The antibody Fv covered a surface of strands and loops on a DUF3168 domain-containing protein from unclassified Gammaproteobacteria, where exposed aromatic side chains lay among acidic and other polar groups. All structures and binding outcomes described here were computed from models of the complex rather than measured.

Target sequence: MTKTRYPDLEIYIKAPELDLVADTITAILGPVSWSKTPSLYQGLATTDQGSSEVILQTRAYKAFTSIWLKANISTWDTDLDFALALSAQLSNEIRCSIDSWQEQEGDAPDLWWRLLDGAQKKVQWG

Starting Fv: VH: QVQLVESGGGLVKPGGSLRLSCAASGFTFSRYEMSWVRQAPGKGLEWVGRIKSKSEDATTDYAAPVKGRFTFSRDDSKNTLYLQMSSLKTEDTALYYCTTPSHHRGFPFSPLAYWGQGTLVTVSS VL: DIQMTQSPSSLSASVGDRVTITCRASQSVFSLLNWYQQKPGKAPKFLIYAANLLGGGVPSRFRGSGSGTDFTLTISSLQPEDFATYYCQQNVELPYTFGQGTKVEIK

Computed backbone of the complex, before any changes:
């Protein structure tokens, strides 16, 4: 059975420095041109698969910054793949969905992946 | 089935008070930010404010015309959102909707996906 | 506050027509722009979020475009059920303001 590829990617990172996140995304994804405010960065990322907006929003949930790749032009198939790639570069706690949830099936699931200090654990988040 | 049902609207004189309720079902209410949006008769939509989930300290934000006069609260044990209005003005006459986004986290672009039918508040001498 | 200005305020069109509605923000809202449809006596229904993403179950004849300050909602071939009032809304900065609305009427 082939691995499911998400049409967009969304992960959360706890209390990061936004410029460091932006630089890391440029390094692991590809060139990005950013527009910046203190609370929101919007970039246009480009890969050999096309272009997509990338949006960083601080305090999207508590101290977490959301990172949203609006169309999946990356080499990552899932949110977890993206989260693992970012976690390899940044020490901040990172959370993402576990991937059995679909919008039409009800509320977002309570269980999430938590990446921190080289560990990957399921946590209740919500 | 997500369902939002507003109640408590009515006729009130300027300077008066009124409390609106919004009964919620079909989703985990305690996780969701809730908003009030109003619409004066024959006019457009106006954002009134929001109250975040209890996990985000039920923080409230209000539009300037109602700040200091309107207070939002929530009772998660009753799945109910409240709007306490005071010092009402004729400009507050509107159909009041409660509404909530499609996602319970502060996902940066969640539209207001679920709406009640509205409850009418008329402020008139 | 970010002011959202829609154009036109109203229009008349026939079934099958291409309809274009614009929304202008007083300052950049990036792509954080939603579109809603409201029929008389009904609550609004969201159509489009993040400028160009269709909500679940929204027909593909609806298209959103734009970024920054200038946004467009296009209905490629107007259907009888599309006669309604349309609102844009920014959700980048509190208060999350709506445009004044555009009423689409039958010709």
């Amino acid at each position: 059975m082939t691995k499911t590829r998400y049409p967009d990617l969304e992960i959360y990172i706890k209390a990061p420095e936004l410029d460091l996140v932006a630089d890391t995304i440029t390094a692991i994804l590809g060139p990005v041109s950013w527009s910046k405010t203190p609370s929101l960065y919007q970039g246009l990322a480009t890969t050999d698969q096309g272009s997509s907006e990338v949006i960083l929003q601080t305090r999207a949930y508590k101290a977490f910054t959301s990172i949203w790749l609006k169309a999946n032009i990356s080499t990552w198939d899932t949110d977890l793949d993206f989260a693992l790639a970012l976690s390899a570069q940044l020490s901040n706690e990172i959370r993402c969905s576990i991937d059995s949830w679909q919008e039409q099936e009800g509320d977002a699931p309570d269980l999430w992946w938590r990446l921190l200090d080289g560990a990957q654990k399921k946590v209740q988040w919500g | 089935q997500v369902q939002l049902v507003e109640s408590g609207g009515g006729l009130v004189k300027p300077g008066g008070s009124l409390r609106l309720s919004c009964a919620a079902s079909g989703f985990t209410f305690s996780r969701y930010e809730m908003s009030w949006v109003r619409q004066a008769p024959g006019k457009g939509l106006e954002w009134v404010g929001r109250i975040k989930s209890k996990s985000e300290d039920a923080t409230t934000d209000y539009a300037a015309p109602v700040k200091g006069r309107f207070t939002f609260s929530r009772d998660d044990s009753k799945n109910t959102l409240y709007l306490q209005m005071s010092s009402l003005k004729t400009e507050d006459t509107a159909l009041y909707y409660c509404t909530t986004p499609s996602h319970h986290r502060g996902f940066p672009f969640s539209p207001l996906a679920y709406w009640g039918q509205g409850t009418l508040v008329t402020v008139s001498s | 506050d970010i002011q959202m200005t829609q154009s036109p305020s109203s229009l008349s069109a026939s079934v099958g027509d291409r309809v274009t509605i614009t929304c202008r923000a007083s300052q950049s809202v990036f792509s954080l722009l939603n579109w809603y449809q409201q029929k008389p006596g009904k609550a609004p229904k969201f159509l489009i979020y993040a400028a160009n993403l269709l909500g679940g179950g929204v027909p593909s004849r609806f298209r959103g475009s734009g970024s920054g300050t200038d946004f467009t909602l296009t209905i490629s071939s107007l259907q009888p059920e599309d006669f309604a009032t349309y609102y844009c809304q920014q959700n980048v900065e509190l208060p999350y303001t709506f445009g004044q609305g555009t009423k689409v009427e039958i010709k």

Numbering runs sequentially along each chain; H: and L: mark the antibody's heavy and light chains, and unprefixed residues belong to the target. Each step mutated the working design, the best so far, and was compared with it.

The first step, H:Glu56→Val + L:Leu32→Phe, was predicted to bind far more loosely. In CDR-H2, valine still lay against Tyr61 but lost glutamate's contact with Lys62, including a hydrogen bond to its backbone. The CDR-L1 phenylalanine reached Leu40 and Ile55, and the whole Fv shifted. Either mutation could have been responsible.

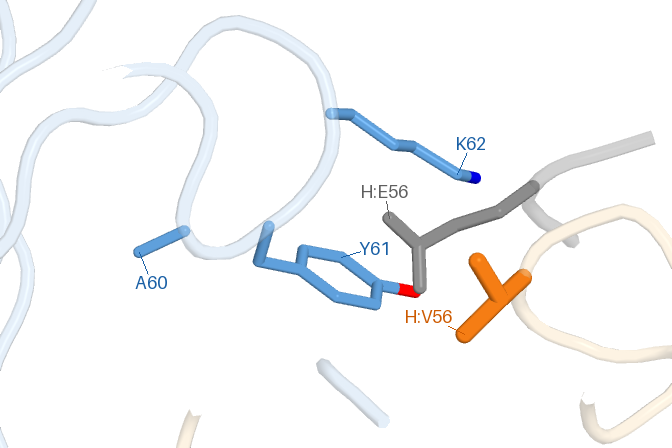
H:Glu56→Val near Ala60, Tyr61 and Lys62, with the old side chain gray, the new one orange and target residues blue. Throughout, dashed lines are the polar contacts of just the one model drawn; a bond that most other predictions lack is treated as absent in the text.

For H:Tyr32→Phe + H:Arg105→Phe, modelling indicated essentially unaltered binding. Removing the CDR-H1 hydroxyl cost a hydrogen bond to Asp107. In CDR-H3, H:Phe105 gave up arginine's bond to the Trp125 backbone but kept its aromatic neighbors and added Tyr12 and Gly126. Extra packing may have offset the lost bonds.

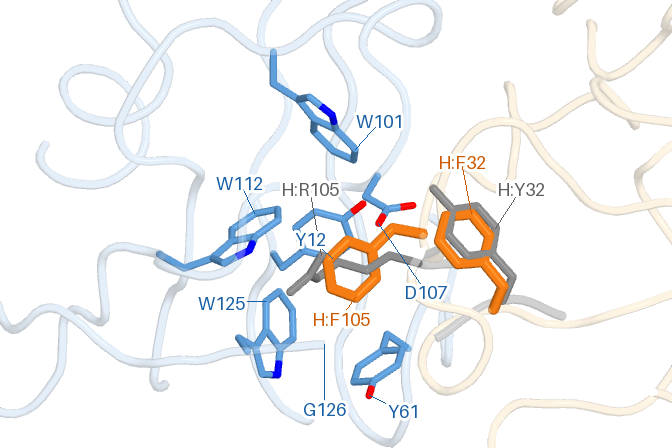
H:Arg105→Phe and H:Tyr32→Phe with Tyr12, Tyr61, Asp107, Trp112 and Trp125.

Taken alone, H:Phe107→Lys appeared neutral for predicted binding. This CDR-H3 residue exchanged ring contacts with Glu10 and Trp68 for a salt bridge to Asp8 and a backbone hydrogen bond to Glu10. The positive charge suited these acidic neighbors, but the bond between H:Gly106 and Ala60 disappeared, perhaps cancelling the benefit.

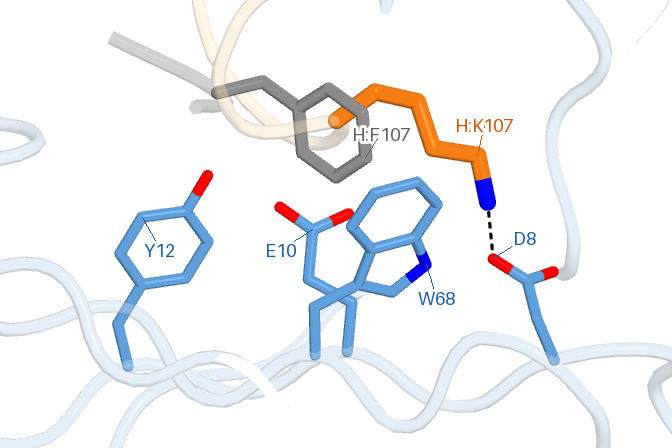
H:Phe107→Lys near Asp8, Glu10, Tyr12 and Trp68.

H:Arg105→Phe + H:Phe109→Trp was expected to come out level with the working design. H:Phe105 again settled among the target's aromatic rings, while tryptophan, further along CDR-H3, retained Trp68 but lost Ile55. The larger ring brought no evident advantage.

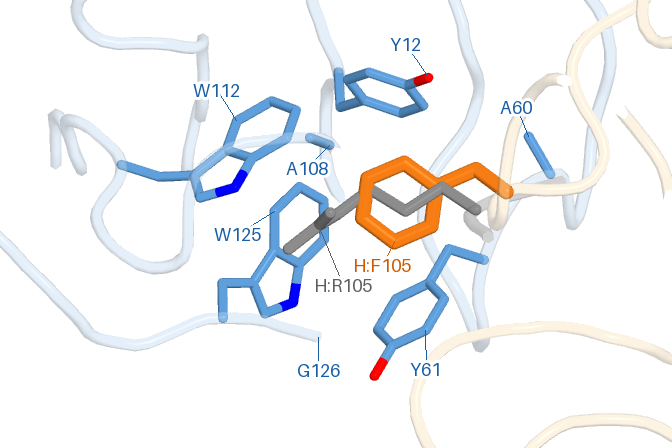
H:Arg105→Phe among Tyr12, Tyr61, Trp112 and Trp125.

The H:Gly106→Ile + L:Ser31→Tyr variant was dropped, its predicted binding much worse. The Fv could not be placed reliably, so new contacts were unknown. Glycine had made a backbone-to-backbone hydrogen bond with Ala60, and the CDR-L1 serine had bonded to Gln42 and Glu53; bulk might have disrupted either arrangement.

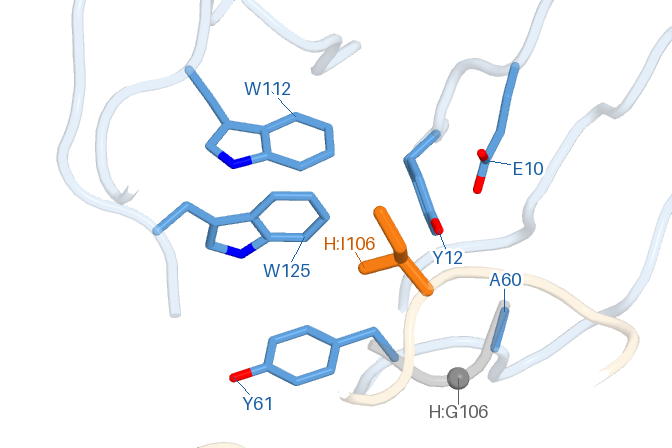
H:Gly106→Ile laid onto the earlier design's pose, near Tyr12, Ala60 and Tyr61.

In the computations, H:Ser102→Ala + L:Ala50→Leu severely compromised binding and left no dependable pose. The CDR-H3 serine had only grazed Glu103, whereas the CDR-L2 alanine had rested on Trp68 with its backbone bonded to Lys70. Crowding by leucine was a plausible but untested explanation.

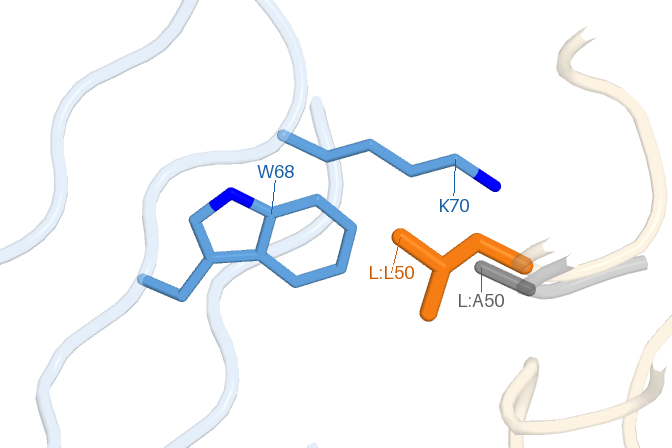
L:Ala50→Leu beside Trp68 and Lys70.

H:Gly106→Leu + L:Ser31→Tyr probably bound far more loosely, the model again finding no convincing placement. Moving the branch point at H:106 thus offered no rescue. Since both glycine substitutions came with L:Tyr31, the tyrosine alone might have explained both results.

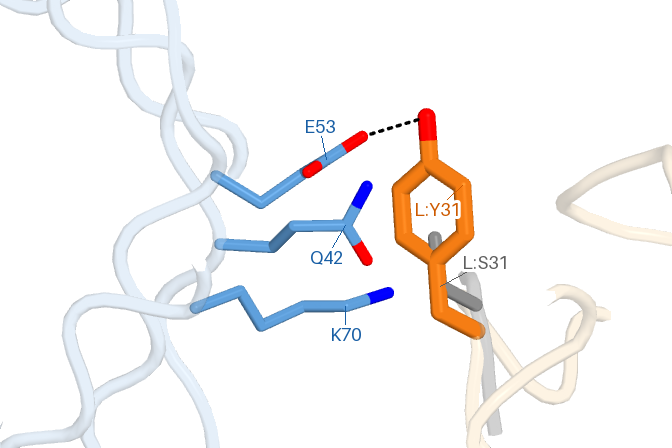
L:Ser31→Tyr near Gln42, Glu53 and Lys70.

For H:Phe109→His, the model returned improved binding, and this became the working design. Histidine kept the contact with Trp68 and, while losing Ile55, formed a hydrogen bond to Glu10. A compact polar ring seemed to satisfy both an aromatic and an acidic neighbor, as phenylalanine could not, even though H:Arg105 lost its bond to Trp125.

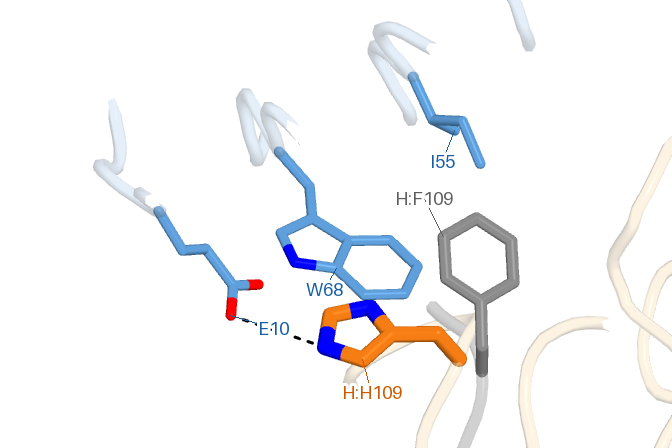
H:Phe109→His with Glu10, Ile55 and Trp68.

On its own, H:Ser55→Ile appeared to disfavor binding in the model. The backbone of this CDR-H2 residue stayed bonded to Lys62, but the hydrogen bond to Tyr61 went with the hydroxyl. New packing against Gly126 was apparently insufficient compensation.

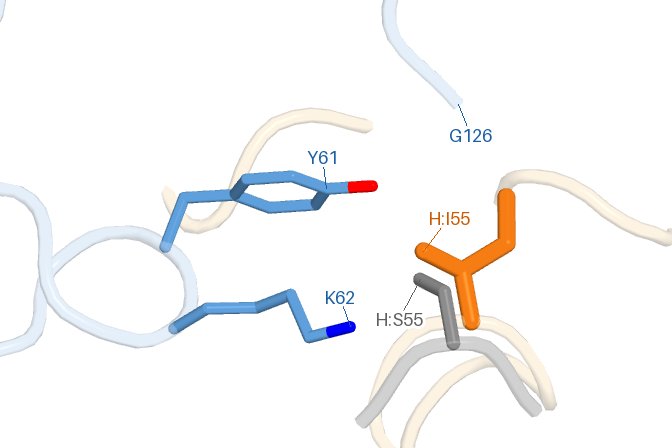
H:Ser55→Ile near Tyr61, Lys62 and Gly126.

H:Gly26→Arg + L:Leu53→Gln was predicted to fall behind the working design. Neither residue at H:26, in CDR-H1, engaged the target consistently, although nearby H:Thr28 lost a hydrogen bond to Asp107. In CDR-L2, glutamine kept Lys70 but relinquished Trp68, suggesting that a nonpolar side chain better suited the indole.

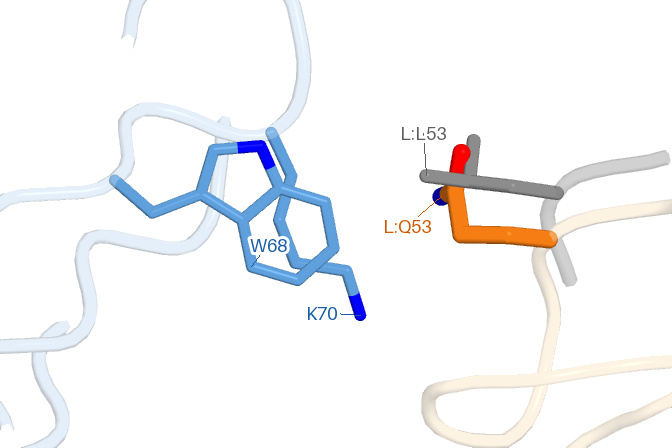
L:Leu53→Gln beside Trp68 and Lys70.

The H:His103→Tyr + L:Val92→Tyr variant was kept, with better predicted binding. The CDR-H3 tyrosine retained Trp101 but no longer lay against Glu103. In CDR-L3, tyrosine packed against Leu40, which valine had scarcely reached, and L:Leu32 joined it there. Fuller burial of that leucine may have helped, though neither mutation was tested alone.

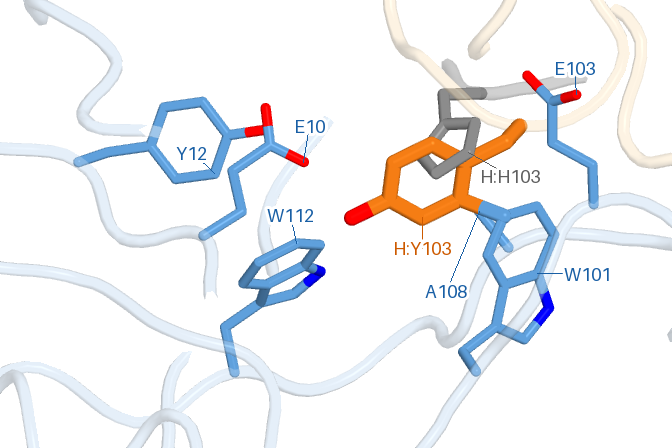
H:His103→Tyr with Trp101, Glu103 and neighboring target residues.

Computationally, H:Tyr103→Phe + H:Phe107→Ile + L:Asn52→Asp boosted binding, and all three were carried forward. The ring at H:103 moved from Trp101 to Gly106 and Asp107. H:Phe107 had by then only brushed the target, whereas isoleucine fitted against Gln57 and Ala60 and bonded backbone to backbone with the latter. In CDR-L2, aspartate turned a hydrogen bond with Lys70 into a salt bridge. H:His104 and H:Arg105 also gained bonds to Glu10 and Tyr12, respectively. Closer fit and charge pairing could both have contributed.

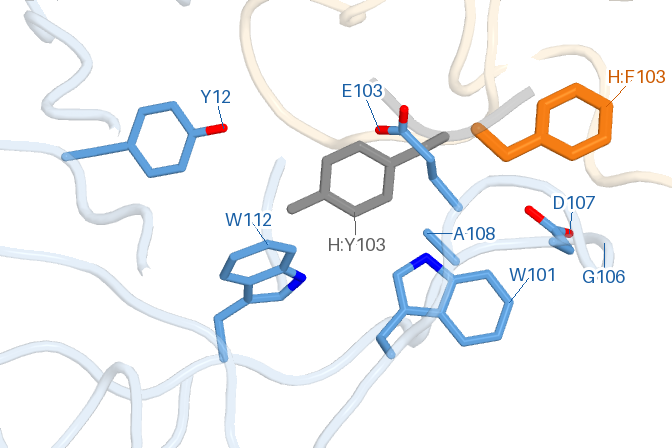
H:Tyr103→Phe near Trp101, Gly106 and Asp107.

H:Arg31→Met + L:Ser31→Gln + L:Ala50→Gln was flagged as probably much looser, with no trustworthy pose. Methionine could not reproduce the CDR-H1 arginine's salt bridges to Asp107 and Asp110, and both glutamines enlarged small residues that sat close to the target. Any of these could have been damaging.

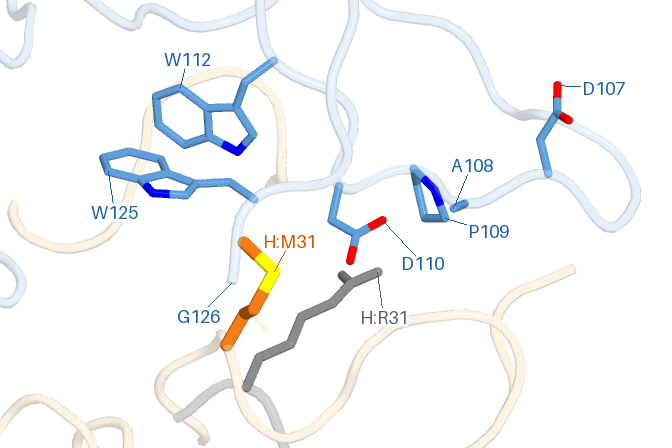
H:Arg31→Met near Asp107, Ala108 and Asp110.

Modelling of H:Arg105→Asp + L:Ala50→Val gave greatly impaired binding and an uncertain placement. Arginine had lain along Trp112 and Trp125, where phenylalanine had earlier been tolerated; a short, negatively charged side chain probably covered these rings poorly. Valine, however, also added bulk beside Trp68.

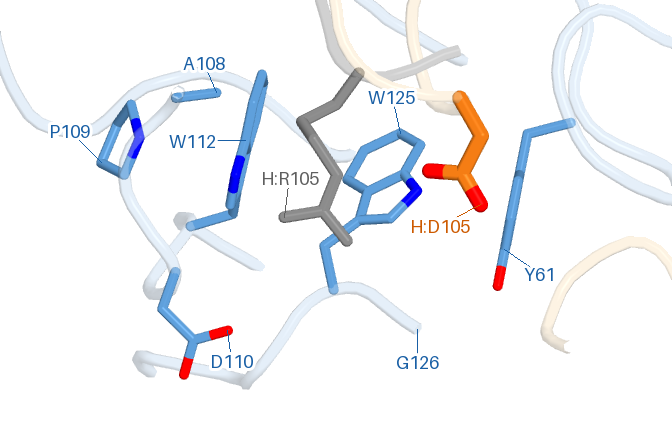
H:Arg105→Asp laid onto the earlier design's pose, near Asp110, Trp112 and Trp125.

By itself, H:His109→Tyr appeared to weaken predicted binding. Tyrosine touched more of the strand surface and bonded to Ser66, but forfeited histidine's hydrogen bonds to Glu10 and Glu103. H:His104 also lost its bond to Glu10, and H:Ile107 its packing. Pairing with the glutamates seemed to matter more than ring size.

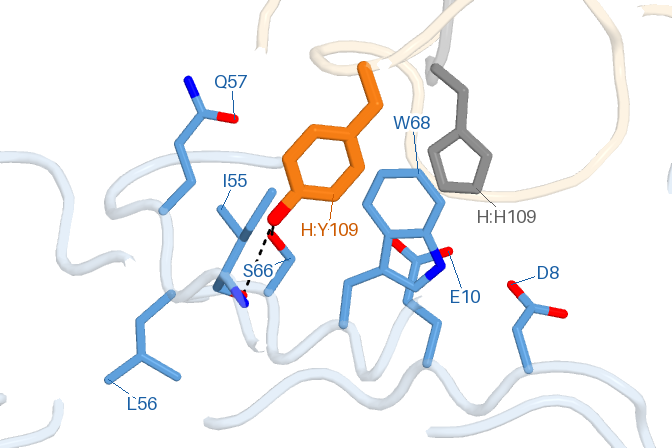
H:His109→Tyr among Glu10, Ile55, Gln57, Ser66 and Trp68.

H:Arg31→Tyr + H:Ser55→Pro + L:Gly56→Ser was expected to trail the working design. Tyrosine offered a hydrogen bond and packing at Asp110 in place of the salt bridges. Proline, lacking both hydroxyl and backbone NH, lost the bonds to Tyr61 and Lys62, while the CDR-L2 serine merely skimmed Glu103. The heavy-chain losses seemed the likelier cause.

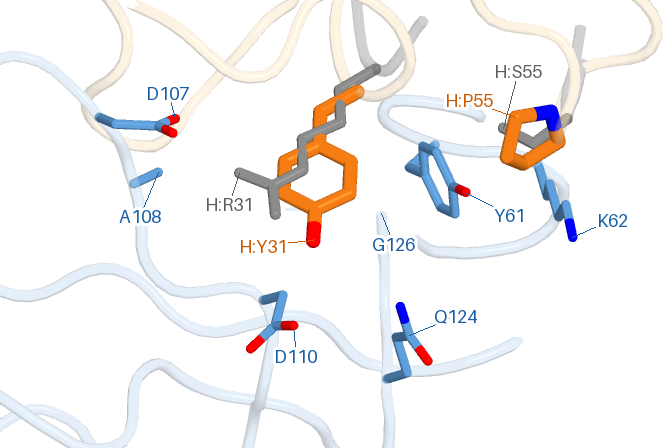
H:Arg31→Tyr and H:Ser55→Pro with Tyr61, Lys62, Asp107 and Asp110.

The best design overall carried H:His103→Phe + H:Phe107→Ile + H:Phe109→His + L:Asn52→Asp + L:Val92→Tyr. It was predicted to bind far better than the starting Fv, through a confidently modelled interface.

Final Fv: VH: QVQLVESGGGLVKPGGSLRLSCAASGFTFSRYEMSWVRQAPGKGLEWVGRIKSKSEDATTDYAAPVKGRFTFSRDDSKNTLYLQMSSLKTEDTALYYCTTPSFHRGIPHSPLAYWGQGTLVTVSS VL: DIQMTQSPSSLSASVGDRVTITCRASQSVFSLLNWYQQKPGKAPKFLIYAADLLGGGVPSRFRGSGSGTDFTLTISSLQPEDFATYYCQQNYELPYTFGQGTKVEIK

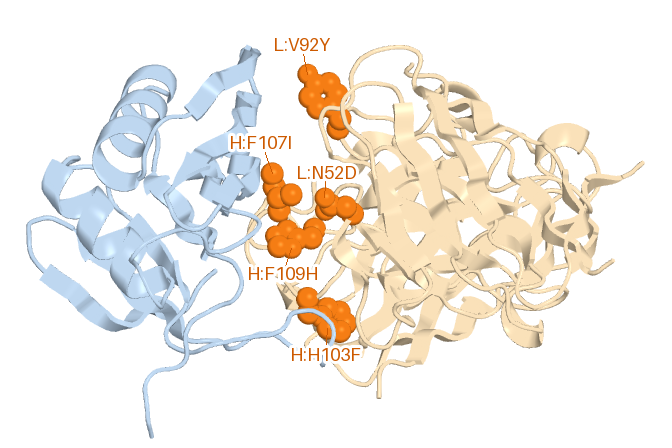
The final complex, with the target pale blue, the binder pale orange and side chains differing from the start as orange spheres.

The predictions favored a binder that paired with this target's charges while covering its nonpolar patches. Single mutations gave the clearest support to histidine at H:109, between Glu10, Glu103 and Trp68, and to serine at H:55, beside Tyr61. Combined mutations pointed to arginine at H:31 for Asp107 and Asp110, aspartate at L:52 for Lys70, and a long or aromatic side chain at H:105 for Trp112 and Trp125. They also supported packing by phenylalanine at H:103, isoleucine at H:107, leucine at L:53 and tyrosine at L:92.

The models disfavored trading established hydrogen bonds for bulk and, less certainly, placing an acid at H:105 or removing glutamate from H:56. Every variant that enlarged H:Gly106, L:Ser31 or L:Ala50 lost its reliable pose, so although none of those mutations was isolated, the predictions favored keeping these positions small.